# Shaping a nanobody against a YdhG-like protein

The target, a YdhG-like domain-containing protein from Gemmatimonadota: MIPKVRSYFTSTPPKARAALKQIRAAIRSVAPRAEEAFSYQIPAFKLNGRMLVWYAAFKAHCSLYPMTGAIRRKLARDLKGFEMSKGTVRLPLAKPIPVGLVKKLVKARMAETDR

The starting nanobody: EVQLLESGGGEVQPGGSLRLSCAASGFTLSTYAMSWYRQAPGKQREWVSVIVAEGILLYAESVKGRFTISRDNAKNTLYLQMSSLRAEDTAVYYCAKSKDPDSIPPFGDVDYWGQGTLVTVKP

Computed backbone of the complex, before any changes:
């Protein structure tokens, strides 16, 4: 964990920090060669010199970025029941983090950025 | 109709300060992510800073520690306090409204742009 990501996690309240740890672990399990990064003042991962995903904590949810149109279409069934804004999906802290969805999102990003 | 009206640009010496304002109408500013962008001559428009609806502030690395984004919800106005200005900060500065409350500029679309206000840092 690079220093800037460690500082971000440490400054986050315990419940959101636990969720960030789960999201980070899910990303690393699918993309073990991805390099940890810190961009736009939030944690991220790069793969093969390209940005793969970003993730951030808010008061009541965590967000993953990006949610491209292609990803939205590919994962439409998996995204049912989740609130989204353009470019992100919201993962409520009141519910367990959907690790399976996080992994599917990362896999879709890997296919998108491999071009 | 949504409008974004920037003001506060001008000429300043290196190391000087300026405060930019963006008066918003046609929507409640505090329910969206609001951003500042800038475009220097001959360059592409680049993100400077964002305030998301719940109040988290983010900055581009090039301006972190020198610029402060803020808002006044009662006046429906976005601000950018710029200090320690450098020649490379010379640009037209744009206020931008996102479509979403938690959009971060590389991932979300700008819904509306202001017309811009010119900041010139003299050599």
């Amino acid at each position: 964990m690079i220093p800037k990501v460690r500082s971000y996690f440490t400054s986050t309240p315990p419940k959101a920090r636990a969720a960030l740890k789960q999201i980070r672990a899910a990303i690393r399990s699918v993309a073990p060669r991805a390099e940890e990064a810190f961009s736009y003042q939030i944690p991220a991962f790069k793969l093969n010199g390209r940005m793969l995903v970003w993730y951030a904590a808010f008061k009541a949810h965590c967000s993953l970025y990006p949610m491209t149109g292609a990803i939205r279409r590919k994962l439409a069934r998996d995204l049912k029941g989740f609130e989204m804004s353009k470019g992100t999906v919201r993962l409520p802290l009141a519910k367990p983090i959907p690790v399976g969805l996080v992994k599917k999102l990362v896999k879709a990003r890997m296919a998108e950025t491999d071009r | 109709e949504v409008q974004l009206l920037e003001s506060g640009g001008g000429e300043v010496q290196p190391g000087g300060s300026l405060r930019l304002s963006c008066a918003a109408s046609g929507f409640t500013l505090s329910t969206y992510a609001m951003s500042w962008y800038r475009q220097a001559p001959g360059k592409q428009r680049e993100w400077v800073s964002v305030i998301v609806a719940e109040g988290i502030l983010l900055y581009a690395e090039s301006v972190k520690g020198r610029f402060t984004i803020s808002r006044d919800n009662a006046k429906n106005t976005l601000y950018l306090q710029m200090s320690s200005l450098r020649a490379e900060d010379t640009a037209v500065y744009y206020c931008a409204k996102s479509k979403d409350p938690d959009s971060i500029p590389p991932f979300g679309d700008v819904d509306y742009w202001g017309q811009g206000t010119l900041v010139t840092v003299k050599p």

The target site combines aromatic residues (Y40, W54, F58, Y65), polar ones (Q41, H61, S63, T88) and positive charges (K59, K86, R90). Every structure and binding effect here is computed rather than measured.

Each design modifies the template, the best sequence so far. Substitutions are always in the nanobody, which is numbered sequentially rather than by an antibody scheme.

## 1. V52->I and A53->S

In CDR2, V52 rests against target F58, while A53 has no steady contact. Does this design show enhanced predicted affinity over the start?

No, diminished. The nanobody cannot be placed confidently, and either substitution could be responsible.

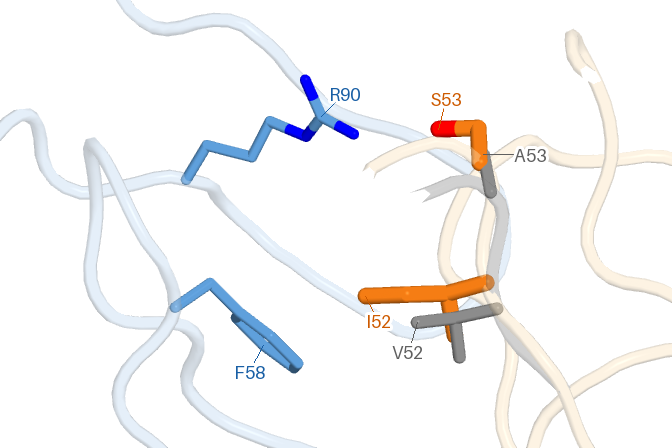
V52->I and A53->S, with old side chains gray, new ones orange, and target F58 and R90 blue. These views use one predicted model apiece and draw its polar contacts as dashes; the text counts only contacts that most of the models share.

## 2. L58->F and P106->W

L58 touches target Q41 and I42, and P106 touches target Y40. If both become aromatic, does predicted binding go down?

Yes, it drops. No reliable pose emerges, perhaps because the added bulk fits poorly.

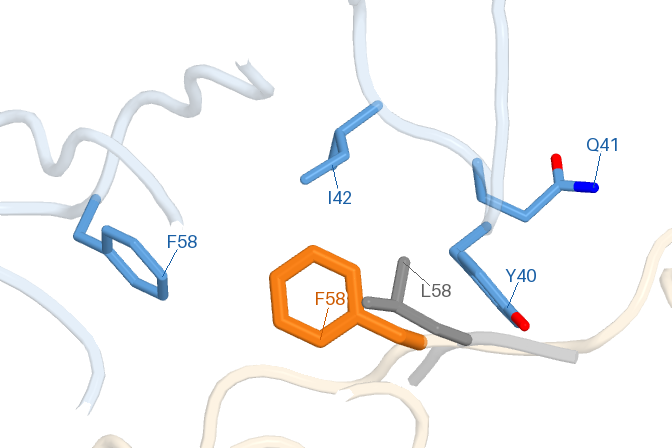
L58->F with target Y40, Q41, I42 and F58.

## 3. I56->K and P105->G

I56 in CDR2 lies against target F58, while P105 in CDR3 has no steady partner. Is this design predicted to bind more strongly or more weakly?

More strongly, and it becomes the template. K56 hydrogen-bonds to the backbone of target A57, while G105 makes no lasting contact. Target K86 loses both a repulsion from nanobody K99 and a salt bridge with nanobody D109. The new bond or a more flexible CDR3 could explain the gain.

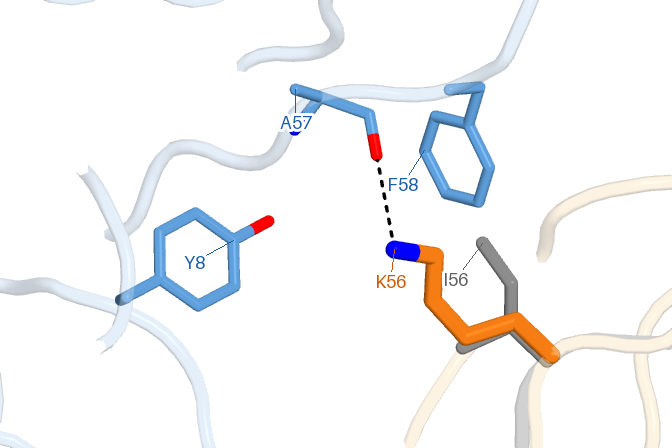
I56->K with target Y8, A57 and F58.

## 4. E54->D and L58->F

In CDR2, E54 touches target F58 and K59, hydrogen-bonding to the latter's backbone, and L58 meets target Q41. Is predicted affinity enhanced over the template?

No, comparable, so the template stays. The shorter D54 only grazes its partners, while the phenylalanine reaches target Q41 and I42, and the nanobody's L57 backbone bonds to that glutamine. Losses and gains may cancel.

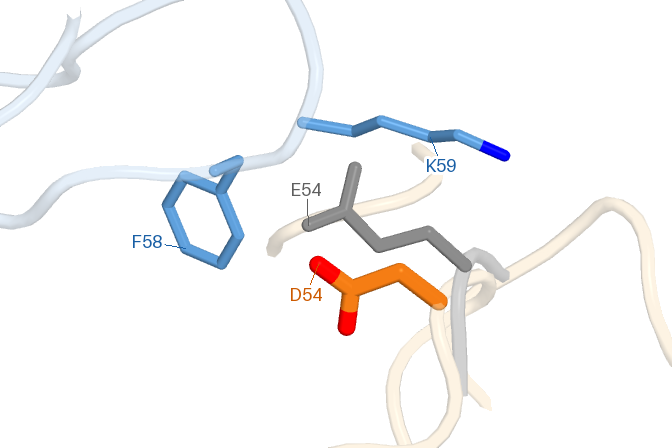
E54->D with target F58 and K59.

## 5. D100->Q and F107->W

In CDR3, D100 hydrogen-bonds to target S85 and salt-bridges target R90. F107 contacts target Y40, W54, Y65 and P66. Do these substitutions lower predicted binding?

No, it holds steady, and neither is kept. Q100 hydrogen-bonds to target R90 and W107 additionally reaches target G87, possibly offsetting the lost salt bridge.

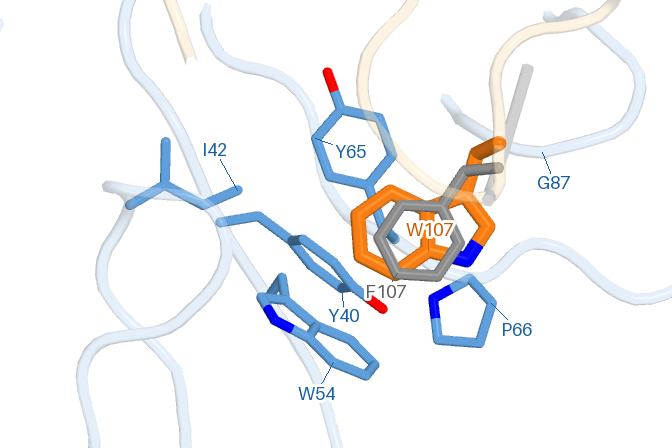
F107->W with target Y40, W54, Y65, P66 and G87.

## 6. E54->D and L58->M

E54 sits against target F58 and K59, and L58 against target Q41. Is this a stronger or weaker predicted binder than the template?

Weaker. D54 keeps the backbone bond but leaves target F58, M58 shifts to target I42 and F58, and nanobody K64 approaches the like-charged target K4. Since design 4 shares D54, methionine appears less suitable than phenylalanine alongside it.

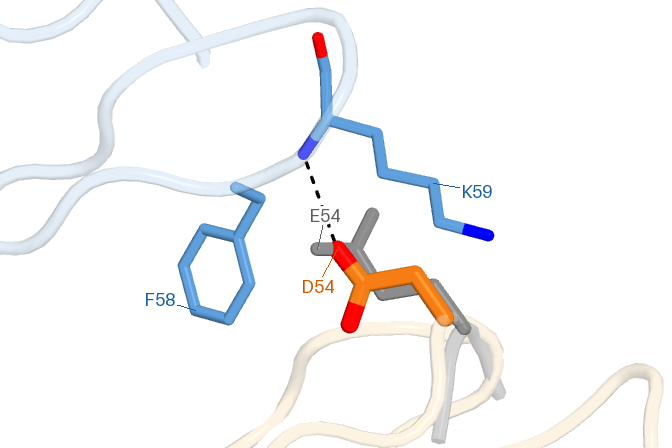
E54->D with target F58 and K59.

## 7. Y59->I and P101->L

Y59 in CDR2 touches target Q41 and bonds to it through its own backbone. P101 in CDR3 grazes target R90. Is predicted affinity enhanced?

No, diminished. Both new residues make only glancing contacts, nanobody L58 leaves target Q41, and nanobody K64 nears target K4. A looser hold on the glutamine may contribute.

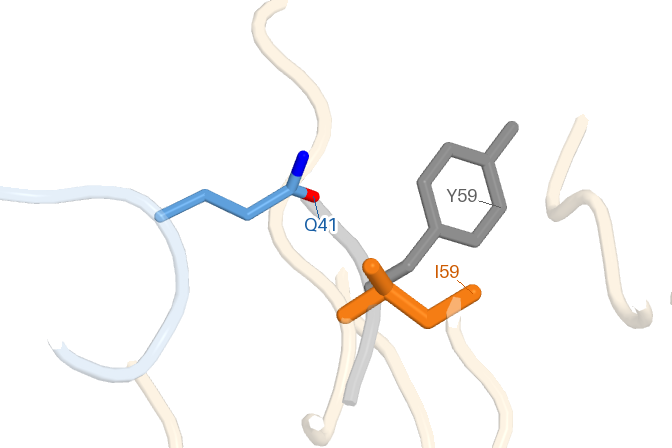
Y59->I with target Q41.

## 8. V52->L and F107->M

V52 meets target F58, and F107 lies against the target's aromatic patch of Y40, W54 and Y65. With these substitutions, does predicted binding fall?

Yes, it falls. The pose is too uncertain for contacts to explain why.

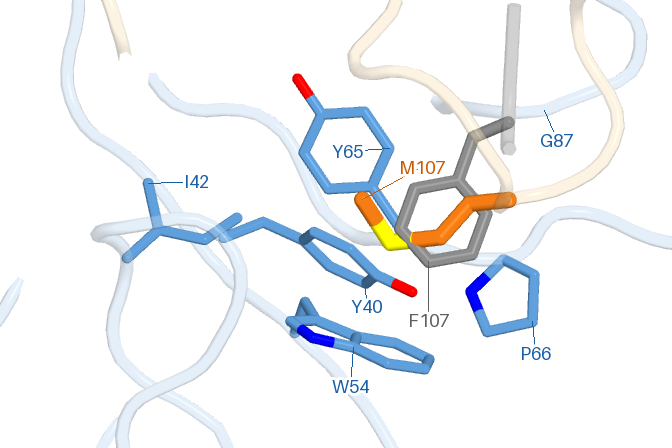
F107->M with target Y40, W54, Y65 and P66.

## 9. L57->Y and D102->G

L57 brushes target Q41. D102 in CDR3 hydrogen-bonds to target H61, S63 and Y65 and salt-bridges target R90. Is predicted binding stronger or weaker?

Much weaker, with no dependable pose. Glycine removes the carboxylate at the heart of a polar network, a likely cause, although Y57 may also contribute.

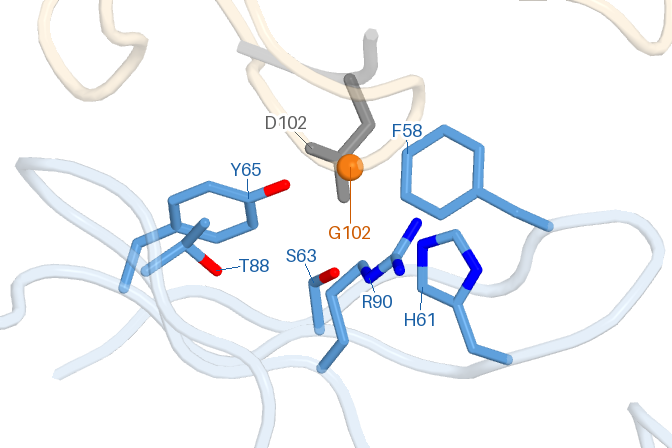
D102->G with target H61, S63, Y65 and R90.

## 10. A33->S and V52->T

A33 in CDR1 has no steady contact, and V52 touches target F58. Does this design show enhanced predicted affinity?

No, comparable, and the template is unchanged. S33 finds no partner, while T52 keeps the contact, probably because threonine resembles valine in shape.

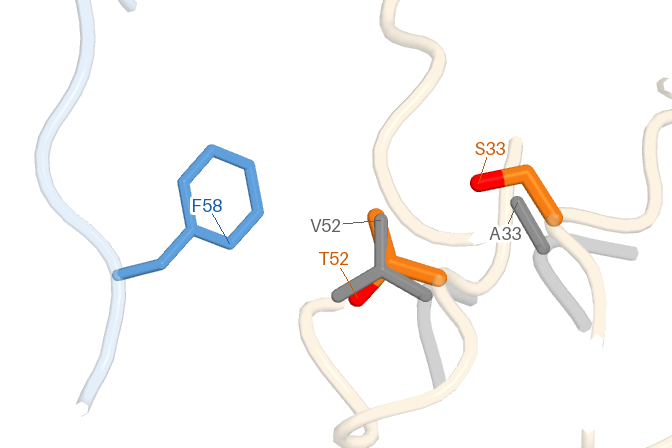
V52->T and A33->S with target F58.

## 11. F107->L and D109->E

In CDR3, F107 contacts the target's aromatic patch and P66, while D109 leans on target K86. Does predicted binding go down?

No, it goes up, and both substitutions enter the template. L107 keeps the aromatic partners but not the proline, E109 still touches target K86, and nanobody D100 loses its salt bridge. Leucine may fit more comfortably, but the contacts do not explain the gain.

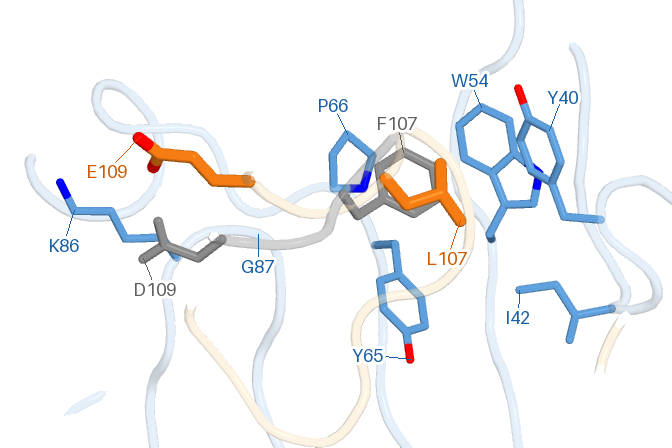
F107->L and D109->E with target Y40, W54, Y65 and K86.

## 12. S103->H and L107->F

S103 in CDR3 has no steady partner, and L107 sits on the target's aromatic patch. Is this a stronger or weaker predicted binder?

Weaker. H103 makes no stable contact, while F107 regains target P66 and forms a backbone bond with target G87. Extra contacts evidently need not help, and either substitution could carry the cost.

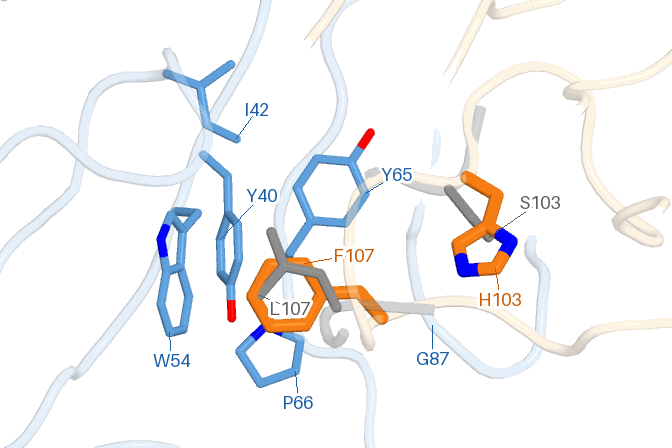
L107->F and S103->H with target Y40, W54, Y65, P66 and G87.

## 13. V52->T and L107->F

V52 touches target F58, and L107 the target's aromatic patch. Is predicted affinity enhanced?

No, greatly diminished. F107 keeps the patch, but T52 only skims target F58, and nanobody K56 loses its bond to target A57. Design 10 tolerates T52 alongside F107, so their effect may depend on the surrounding sequence.

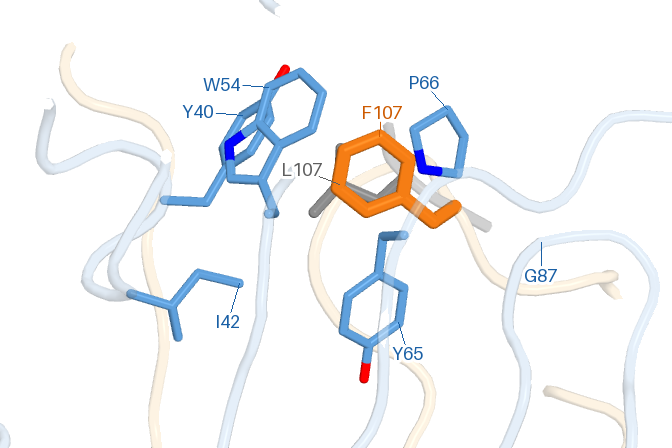
L107->F with target Y40, W54 and Y65.

## 14. E54->W and D100->N

E54 touches target F58 and hydrogen-bonds with target K59, while D100 bonds to target S85. If both acids are replaced, does predicted binding drop?

Yes, sharply, and no trustworthy pose remains. Losing negative charge beside a positive surface may hurt, as may tryptophan's bulk.

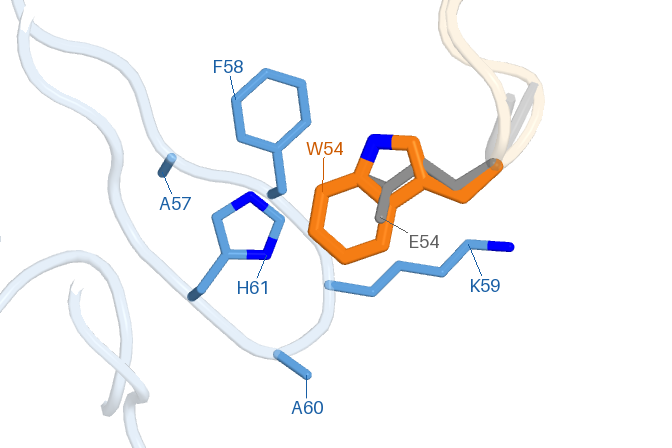
E54->W laid onto the earlier design's pose, with target F58, K59 and H61.

## 15. A33->S and P101->D

A33 lacks a steady contact, and P101 only brushes target R90. Is predicted binding stronger or weaker?

Stronger, and both substitutions are carried forward. D101 salt-bridges target R90 and nanobody D102 gains a hydrogen bond to target T88, although nanobody E109 leaves target K86. With S33 still unpartnered, charge pairing is a plausible explanation, though D101 is never tested alone.

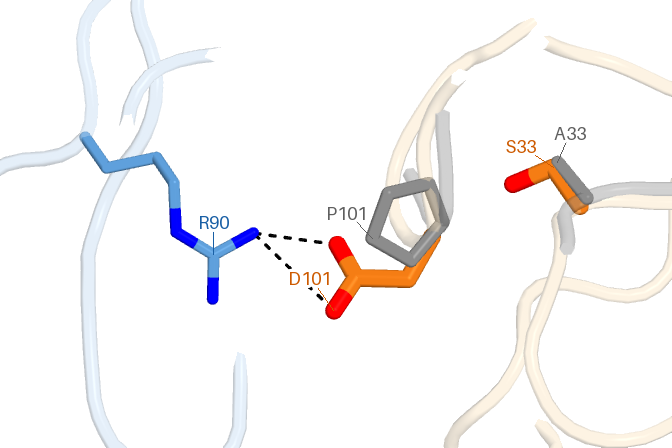
P101->D and A33->S with target R90.

## 16. E54->F and L107->V

E54 holds target F58 and K59, and L107 meets the target's aromatic patch. Does this design show enhanced predicted affinity?

No, greatly diminished, with the pose unresolved. A phenyl ring cannot supply glutamate's hydrogen bond, and valine may be too short for the patch.

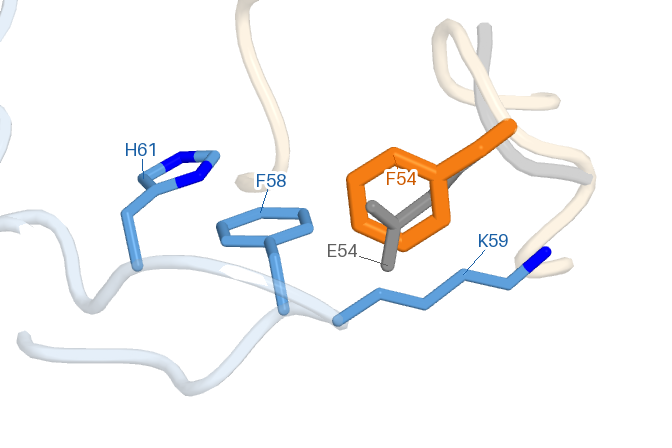
E54->F laid onto the earlier design's pose, with target F58, K59 and H61.

## 17. D102->A and L107->A

D102 bonds with target H61, S63, Y65, T88 and R90, while L107 covers the target's aromatic patch. If both become alanine, does predicted binding go down?

Yes, steeply. No convincing placement emerges, probably because polar bonds and hydrophobic packing are removed together.

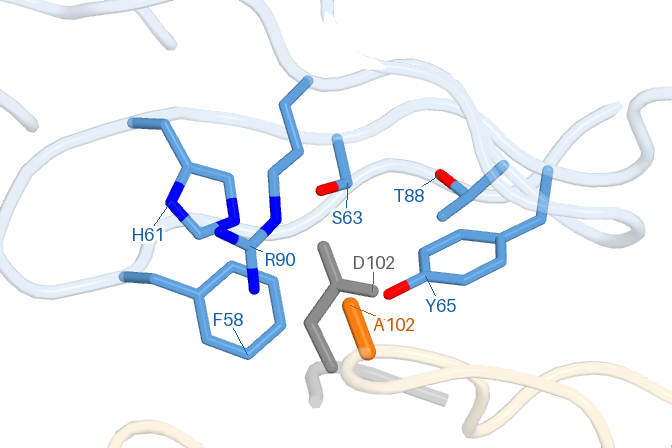
D102->A with target H61, S63, Y65, T88 and R90.

## 18. E54->R and Y59->L

E54 bonds to the backbone of target K59, and the Y59 backbone bonds to target Q41. Is this a stronger or weaker predicted binder?

Much weaker, without a reliable pose. Arginine may be repelled by target K59, though the effect of L59 cannot be separated.

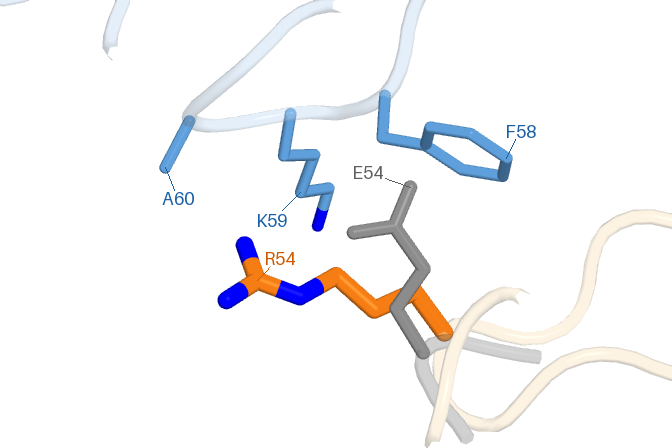
E54->R with target F58, K59 and A60.

## What the target favors

The best design overall is design 15: EVQLLESGGGEVQPGGSLRLSCAASGFTLSTYSMSWYRQAPGKQREWVSVIVAEGKLLYAESVKGRFTISRDNAKNTLYLQMSSLRAEDTAVYYCAKSKDDDSIGPLGEVDYWGQGTLVTVKP

It carries A33->S, I56->K, P101->D, P105->G, F107->L and D109->E. Its predicted binding is far better than the start's, and its interface is modelled with moderate confidence.

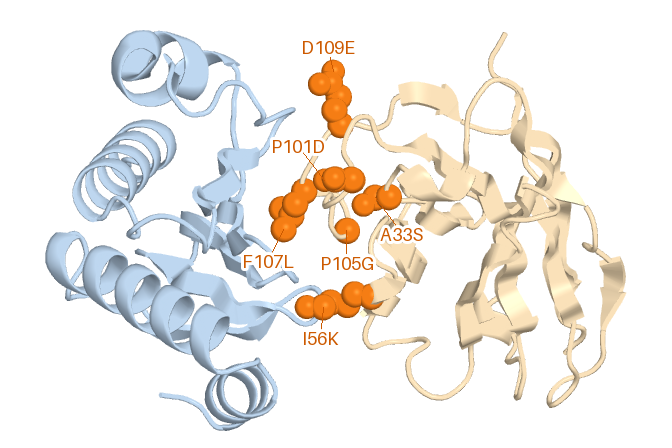
The final complex, with the target pale blue, the nanobody pale orange and substituted side chains as orange spheres.

In CDR3, the predictions favor aspartates at 101 and 102 facing target R90, with the second also bonding to target H61, S63 and T88. Hydrophobic residues follow: I104 against target I42 and F58, P106 against target Y40, and a medium-sized leucine at 107 on the aromatic patch.

In CDR2, they favor a compact valine at 52 against target F58, glutamate at 54 and lysine at 56 to bond with the target's backbone, and L58 and Y59 to hold target Q41.

They disfavor designs that enlarge nanobody position 52, put an aromatic or positive residue at 54, replace Y59, strip the acid from 102 or shrink 107 below leucine. Because substitutions come in pairs, each of these preferences remains an inference.